# Mutations in an antibody Fv modelled against a Schlesneria HPr family protein

The target is an HPr family phosphocarrier protein from Schlesneria. Its site is mostly helical, with a hydrophobic patch, an acidic stretch and a loop near the end of the chain.

Target sequence: MSEPTVHRRKVTVVNEQGLHFRPCQLIALAVQQHQSSMIITRGSTRADAKSLLELLALAAEQGTDLELEASGPDAVDVLSEVSELFSRGFQTPNQSH

Starting antibody Fv: VH: EVQLVQSGAEVKKPGASVKVSCKASGYTITSYNMYWVRQAPGQGLEWIGEIRPPFDFTNFNEKFKSRATLTVDTSTSTAYLELSSLRSEDTAVYYCARTGSDSYWGQGTLVTVSS VL: DIQMTQSPSSLSASVGDRVTITCKASQNIRSRLAWFQQKPGKAPKGLIRSASILYSGVPSRFSGSGSGTDFTLTISSLQPEDFATYYCQQNYLFQVTFGQGTKVEIK

A model of the two together, with the target as the first chain:
């Protein structure tokens, strides 16, 4: 039996509209494409990052600080990818300039 | 078992549209992204776009963004690619593929565009 | 756009040879790389995802390595059924790009 290391990272909501439908959808899809699990926390409220509805319930506005917590075989990768989504304000690379 | 079964070959004239179907069985179509990929004769693979039901998330190769439409009918577990304003260079085999922890591909649909 | 460049474009090899194919990304894609095999007239077949994880049913002679920008597919002992065209594919942050392909032929 092995116990996966839990990895944590702080992120900030930088986009003007906050964690509305599209950002939450991008997070959920990104996490679902990995084997690892992720919890996103706002204060005492925790959300399963694979759940669109739980992410929406965070109601995280612009400027809100959140903590990402990932565990599993690809946890470092999924943390990095989701952190990059936050830092880009949830603009995808195919959405040009 | 997971299967992706595509509609049959199509012959179209320039300027027309084509709609290729991809029927999924053996899994819940709303749980995975569906890619669409094409391959012109003698050429490599070219990604067209992806769709993830039930929220109709779509993401396209910019080359096709203005002409391609991706849809899923969840009641029939069938994905569709519609490509409009066809040109001769759209002649290709079109594939659907399920992405994720496993890889499943449809058998391909030849679309021939000729005058 | 993230561009994927495979090397070589083609190679000739004999049964039993060790074959190495490389794929280079124009920017850091972490481990978001897959390898596919395609035989003439057939749909592609997935070999490897996440740079190094074999899909179910793929023989252990196939292996993948790398992260960041440089990735390698290795066939440790080429078999007759391995003569095909191989493609890498990246899917980092909702952008998908295939490499141009590497044709592996009988020497």
């Amino acid at each position: 039996m092995s116990e996966p290391t839990v990895h944590r990272r702080k992120v900030t909501v930088v986009n003007e509209q906050g964690l509305h439908f599209r950002p939450c959808q991008l997070i959920a899809l990104a996490v679902q494409q990995h084997q690892s699990s992720m919890i996103i926390t706002r204060g005492s409220t925790r959300a399963d990052a694979k759940s669109l509805l739980e992410l929406l319930a965070l109601a995280a506005e612009q400027g809100t600080d959140l903590e990402l917590e990932a565990s599993g075989p690809d946890a470092v990768d999924v943390l990095s990818e989701v952190s990059e989504l936050f830092s880009r304000g949830f603009q995808t690379p195919n959405q040009s300039h | 078992e997971v299967q992706l079964v595509q509609s049959g070959a199509e012959v179209k004239k320039p300027g027309a549209s084509v709609k290729v179907s991809c029927k999924a069985s053996g899994y819940t179509i709303t749980s995975y992204n569906m890619y669409w990929v094409r391959q012109a004769p003698g050429q490599g693979l070219e990604w067209i776009g992806e769709i993830r039901p039930p929220f109709d998330f779509t993401n396209f190769n910019e080359k096709f963004k203005s002409r391609a439409t991706l849809t899923v009918d969840t009641s029939t577990s069938t994905a569709y690619l519609e490509l409009s304003s066809l040109r001769s260079e759209d002649t290709a085999v079109y594939y659907c593929a399920r992405t994720g922890s496993d890889s499943y591909w449809g058998q391909g649909t030849l679309v021939t565009v000729s005058s | 756009d993230i561009q994927m460049t495979q090397s070589p474009s083609s190679l000739s090899a004999s049964v039993g040879d060790r074959v190495t194919i490389t794929c280079k990304a124009s920017q850091n894609i972490r481990s978001r790389l897959a390898w596919f095999q395609q035989k003439p007239g057939k749909a592609p077949k997935g070999l490897i995802r996440s740079a190094s994880i074999l899909y179910s049913g793929v023989p252990s002679r196939f292996s993948g390595s790398g992260s960041g920008t440089d990735f390698t597919l290795t066939i440790s002992s080429l078999q007759p059924e391995d003569f095909a065209t191989y493609y890498c594919q990246q899917n980092y942050l909702f952008q998908v790009t295939f490499g141009q392909g590497t044709k592996v032929e009988i020497k």

All structures and binding outcomes are computational estimates, and none has been measured. Numbering is sequential along each chain rather than by an antibody scheme. Binder residues are labelled heavy or light, and all others belong to the target.

At the start, CDR-H2 and CDR-L3 meet around target Leu26 and Leu29, while CDR-L1 faces Ser80 and Glu81. This design is the first lead.

## 1. Heavy N33W

Heavy Asn33, in CDR-H1, only grazes Leu29 and Gln33. Heavy N33W is predicted to be a large regression from the current lead. The mutant has no reliable bound arrangement, perhaps because the bulky indole cannot fit so close to the helix.

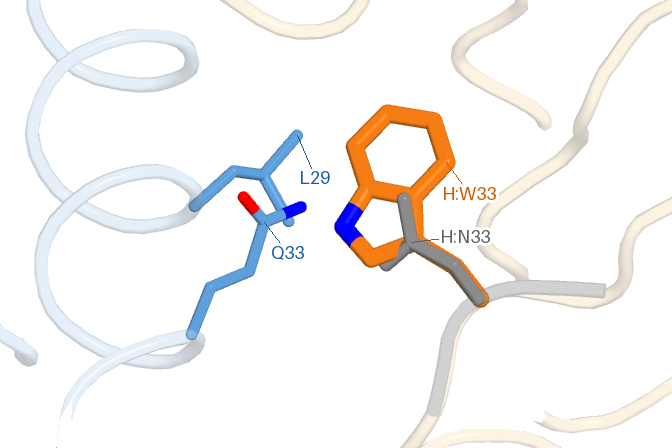
Heavy N33W is overlaid on the earlier pose, with the old side chain gray, the new one orange, and target Leu29 and Gln33 blue. Here and below, any dashes link polar atoms that lie close in one sampled model; the text follows the consensus of the predictions, so the two can differ.

## 2. Light F94M

Light Phe94, in CDR-L3, rests on Leu26, Leu29 and Ala30. Taken on its own, light F94M appears to strongly disfavor modelled binding. The complex cannot be placed with confidence. Methionine is also hydrophobic, so the patch probably needs the shape of a flat, rigid ring.

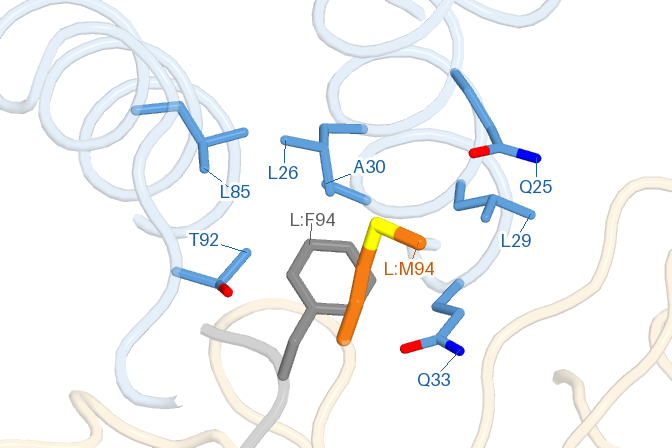
Light F94M is shown with target Leu26, Leu29, Ala30 and Leu85.

## 3. Heavy N33T and heavy F57L

Heavy Asn33 brushes Leu29 and Gln33, while heavy Phe57, in CDR-H2, lies across Arg22, Gln25, Leu26 and Leu29. The computed verdict on this pair is greatly reduced binding. No dependable pose emerges. Losing the broad aromatic contact is a plausible cause, but the two mutations are not separated.

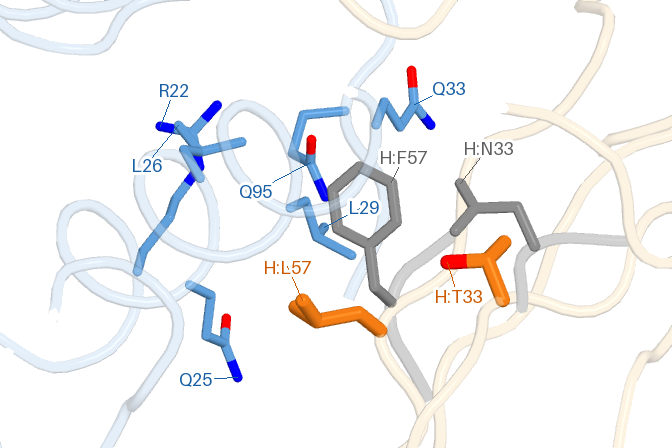
Heavy N33T and F57L are shown with target Arg22, Gln25, Leu26, Leu29 and Gln33.

## 4. Light R49L and light F94Y

Light Arg49, in the framework, just reaches Gln35, and light Phe94 covers the hydrophobic patch. With both mutations, the prediction is that the Fv may well bind less avidly. Its placement is uncertain. A tyrosine hydroxyl could be costly to bury among nonpolar residues, although the framework mutation may also contribute.

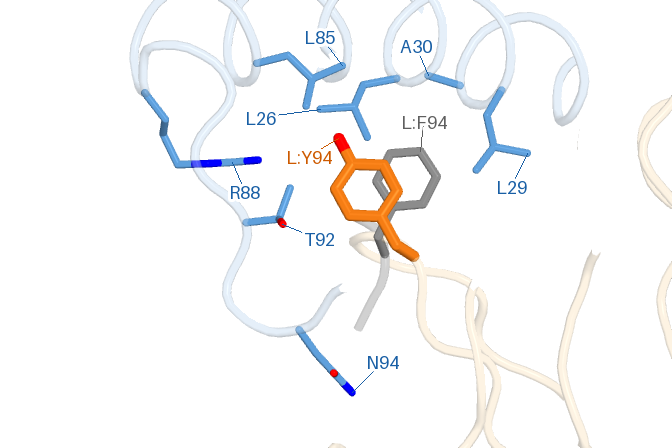
Light F94Y is shown with target Leu26, Leu29, Ala30 and Leu85.

## 5. Heavy R52Y

Heavy Arg52, in CDR-H2, lies against Leu29 and hydrogen-bonds to Gln32. Relative to the current lead, heavy R52Y seems to favor complex formation in the model, and it is carried forward.

Tyrosine keeps both interactions, and its ring probably offers Leu29 a firmer surface than flexible arginine does. Nearby, heavy Phe55 leaves Phe21 and gains contact with Ala28, Leu29 and Gln32.

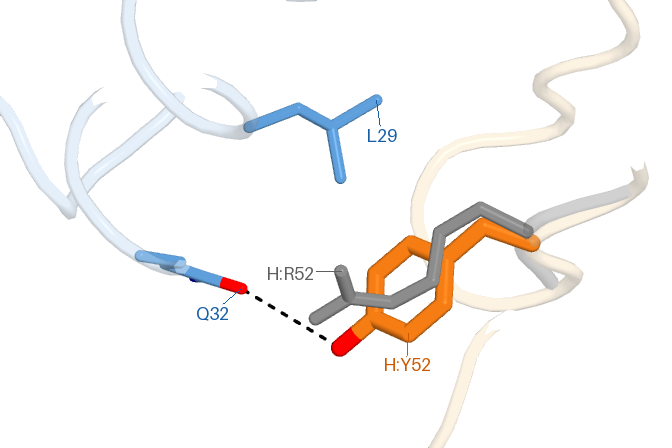
Heavy R52Y is shown with target Leu29 and Gln32.

## 6. Light F94S

In the current lead, light Phe94 contacts Leu85 as well as Leu26, Leu29 and Ala30. Light F94S is predicted to be highly unfavorable for binding. No convincing complex results. Small, polar serine presumably leaves this hydrophobic surface uncovered.

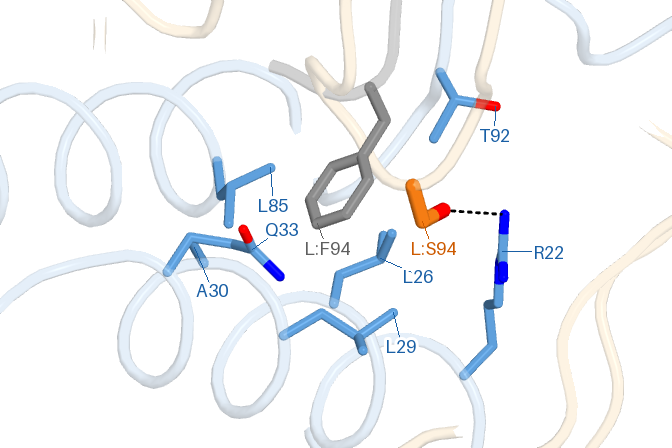
Light F94S is shown with target Leu26, Leu29, Ala30 and Leu85.

## 7. Light R32I

Light Arg32, in CDR-L1, hydrogen-bonds to Gln33 and lies against Glu81, forming a salt bridge. Light R32I is computed to be a major step back from the current lead. The bound geometry is unresolved. Isoleucine supplies neither a charge nor a side-chain hydrogen bond, which likely explains the loss.

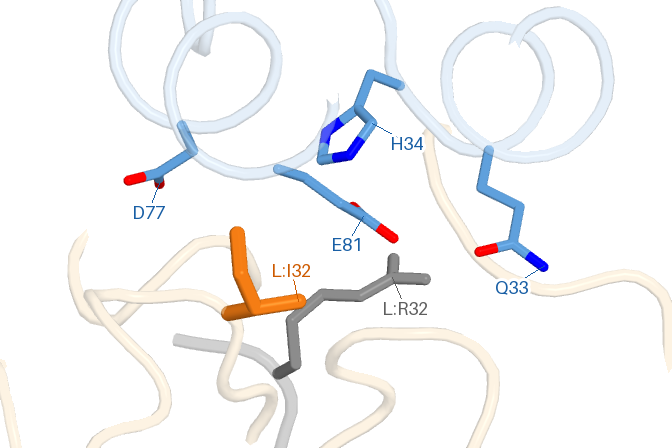
Light R32I is shown with target Gln33, His34, Asp77 and Glu81.

## 8. Heavy N59S

Heavy Asn59, in CDR-H2, now makes only glancing contact with Arg22 and Asn94. By itself, heavy N59S appears to disfavor predicted binding.

Serine skims Asn94 and Gln95, and the pose shifts. Heavy Asp56 gains a hydrogen bond to Gln25, but heavy Phe55 loses its backbone bond to that residue and its packing against Ala28 and Leu29. The asparagine may therefore help position the loop.

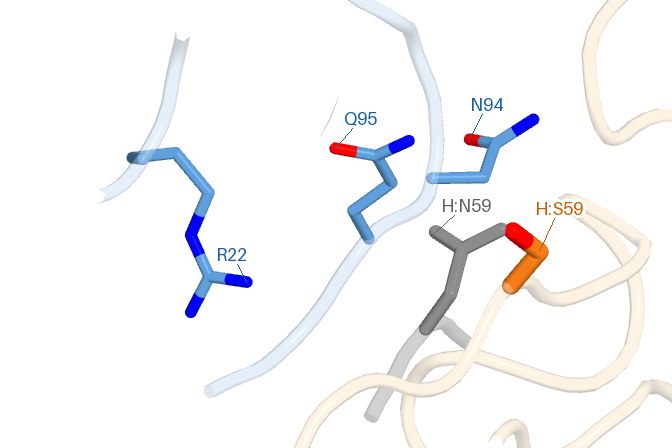
Heavy N59S is shown with target Arg22, Asn94 and Gln95.

## 9. Light R30K

Light Arg30, in CDR-L1, forms a salt bridge with Asp77 and leans on Ser80. The modelled verdict on light R30K is reduced binding. Lysine makes only faint contact with Ser80 and Glu84, without the salt bridge, and heavy Asp56 loses a backbone hydrogen bond to Gln25. Positive charge alone seems insufficient here.

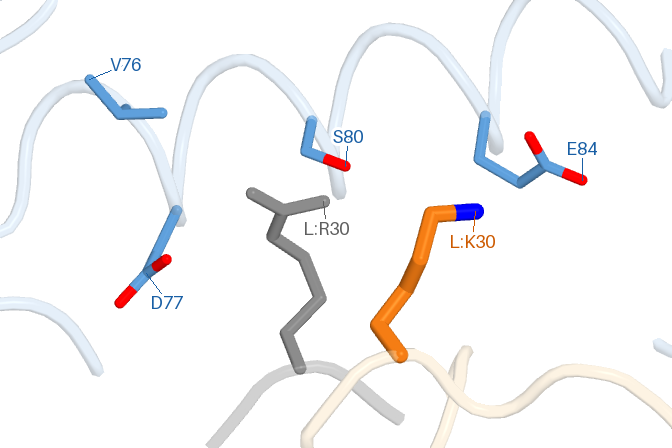
Light R30K is shown with target Asp77, Ser80 and Glu84.

## 10. Light R30L

The current lead still has light Arg30 against Asp77 and Ser80. With light R30L, the model suggests that the Fv may well bind more avidly, and the mutation is kept.

Leucine gives up the salt bridge but settles against Asp77, Ser80 and Glu81. Light Leu93 trades packing against Glu81 for a backbone hydrogen bond to it, and light Tyr92 loses its hydrogen bond to Glu84. A close fit to the helix apparently outweighs charge pairing at this position.

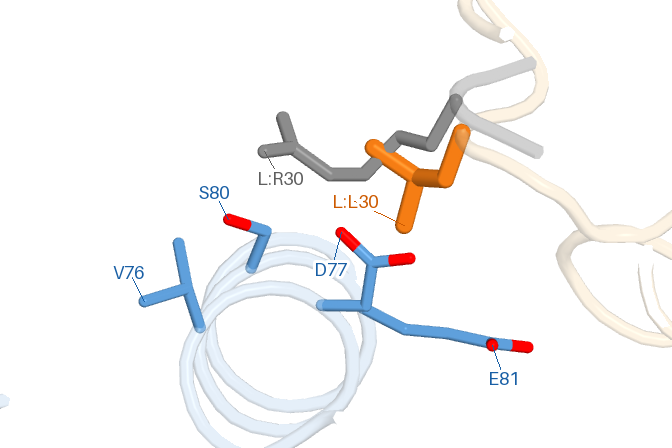
Light R30L is shown with target Asp77, Ser80 and Glu81.

## 11. Heavy Y52F

Heavy Tyr52 rests on Leu29 and hydrogen-bonds to Gln32. Compared with the current lead, heavy Y52F seems to disfavor computed complex formation. Phenylalanine touches both residues but cannot make the hydrogen bond, which suggests that the hydroxyl matters alongside the ring.

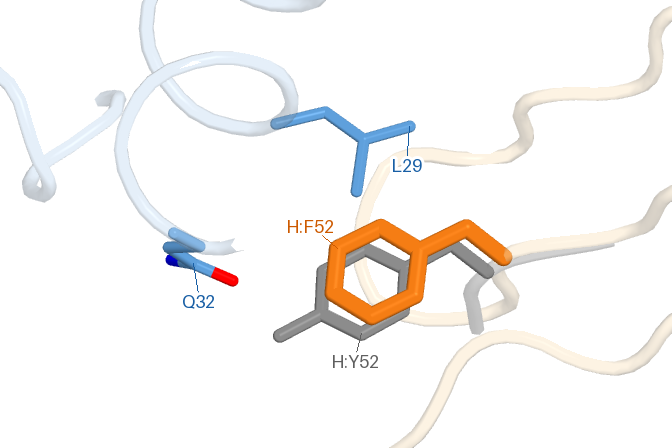
Heavy Y52F is shown with target Leu29 and Gln32.

## 12. Heavy T30S and light Q95S

Heavy Thr30, in CDR-H1, has no persistent target contact, while light Gln95, in CDR-L3, sits against Pro93. The pair is predicted to be roughly neutral for binding and is not retained.

Heavy Ser30 stays off the target, and light Ser95 scarcely reaches Pro93. Light Leu93 returns to packing against Glu81 in place of its backbone bond. Close contact from light position 95 may be dispensable.

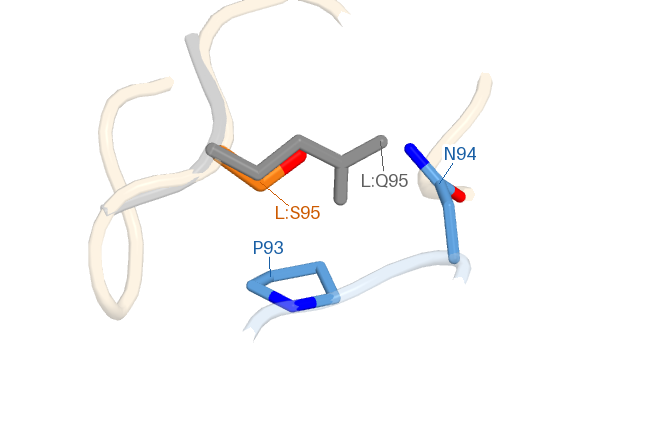
Light Q95S is shown with target Pro93 and Asn94.

## 13. Heavy Y32H and heavy S101T

Neither heavy Tyr32, in CDR-H1, nor heavy Ser101, in CDR-H3, engages the target consistently. The prediction is essentially no change from the current lead, which stays in place. The replacements also lack stable contacts, probably explaining the tolerance, although heavy Phe60 gains a backbone hydrogen bond to Asn94.

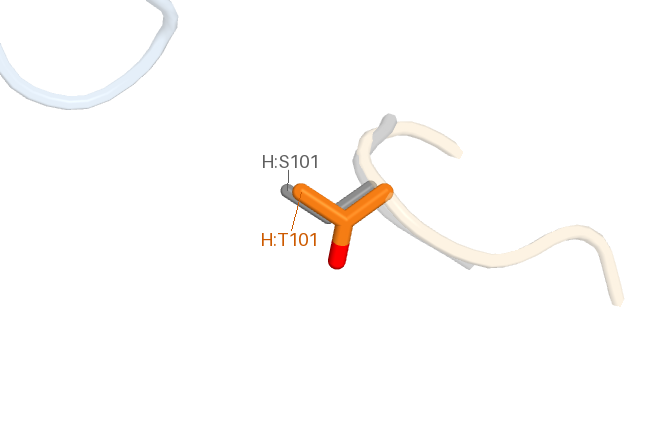
Heavy S101T is shown with no target residue near enough to draw.

## 14. Light S31I and light I53V

Light Ser31, in CDR-L1, grazes Asp77, and light Ile53, in CDR-L2, brushes Gln35. Taken together, the mutations appear to sharply disfavor modelled binding. The mutant has no trustworthy pose, and such marginal contacts do not explain so large a loss. Crowding by the new isoleucine is possible, but neither mutation is tested alone.

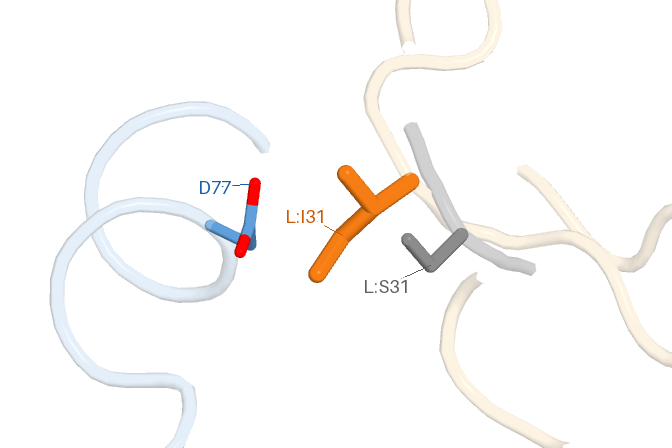
Light S31I is shown with target Asp77.

## 15. Light R32K and light Y55F

Light Arg32 lies against Gln33, hydrogen-bonds to it and forms a salt bridge with Glu81. Light Tyr55, in CDR-L2, has no lasting target contact. The computed verdict on the pair is improved binding, and both mutations join the current lead.

Lysine preserves both polar interactions while its packing moves to Glu81. Light Phe55 remains off the interface. A better lysine fit is plausible, but an indirect effect of the phenylalanine cannot be excluded.

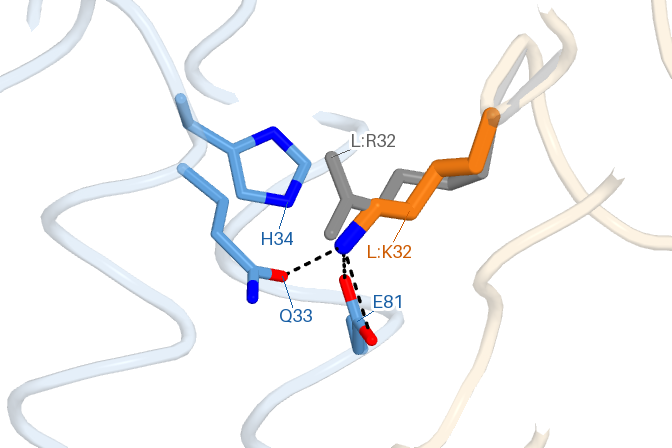
Light R32K is shown with target Gln33, His34 and Glu81.

## 16. Light L30R

Light Leu30 contacts Asp77, Ser80 and Glu81, and this mutation restores the starting arginine. With light L30R, the Fv is expected to bind far less avidly.

Arginine now only skims Ser80 and does not recover its salt bridge. Light Lys32 loses its hydrogen bond to Gln33, and both it and light Tyr92 lose packing against Glu81. The leucine thus seems to help seat neighboring side chains.

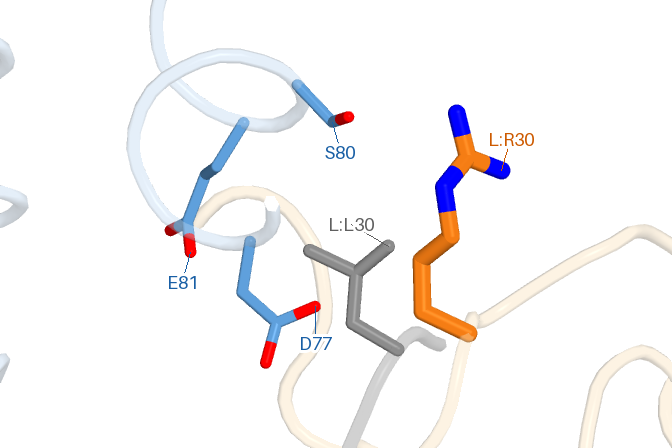
Light L30R is shown with target Asp77, Ser80 and Glu81.

## The final design and what the predictions favor

The best design carries heavy R52Y with light R30L, R32K and Y55F. Its predicted binding is far better than that of the starting Fv, and its interface is modelled with confidence.

Final sequence: VH: EVQLVQSGAEVKKPGASVKVSCKASGYTITSYNMYWVRQAPGQGLEWIGEIYPPFDFTNFNEKFKSRATLTVDTSTSTAYLELSSLRSEDTAVYYCARTGSDSYWGQGTLVTVSS VL: DIQMTQSPSSLSASVGDRVTITCKASQNILSKLAWFQQKPGKAPKGLIRSASILFSGVPSRFSGSGSGTDFTLTISSLQPEDFATYYCQQNYLFQVTFGQGTKVEIK

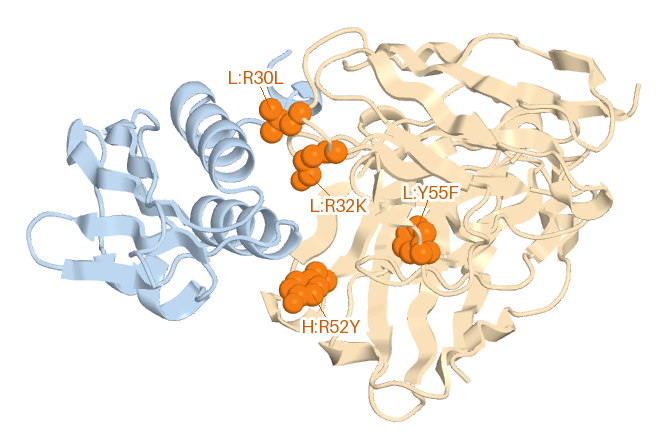
The final complex is shown with the target pale blue, the binder pale orange and the side chains that differ from the start as orange spheres.

Around target Leu26 and Leu29, the predictions favor aromatic side chains. Light position 94 does best with phenylalanine, and heavy position 52 with tyrosine, which combines ring packing with a hydrogen bond to Gln32. Heavy Phe55 and heavy Phe57 extend this surface, though neither is mutated alone, and the CDR-H2 backbone bonds to Arg22 and Gln25.

Along the acidic stretch, the predictions favor leucine for packing at light position 30 and a positive side chain at light position 32 to link Gln33 and Glu81. Light Tyr92 and light Leu93 add contacts to the same stretch.

The predictions argue against methionine or serine at light position 94, tryptophan at heavy position 33, and loss of the heavy Tyr52 hydroxyl or of the charge at light position 32. Lightly contacting residues such as heavy Asn59 are not necessarily free to change. Nor does an acidic surface call for positive charge everywhere: at light position 30, both arginine and lysine are best avoided in favor of leucine.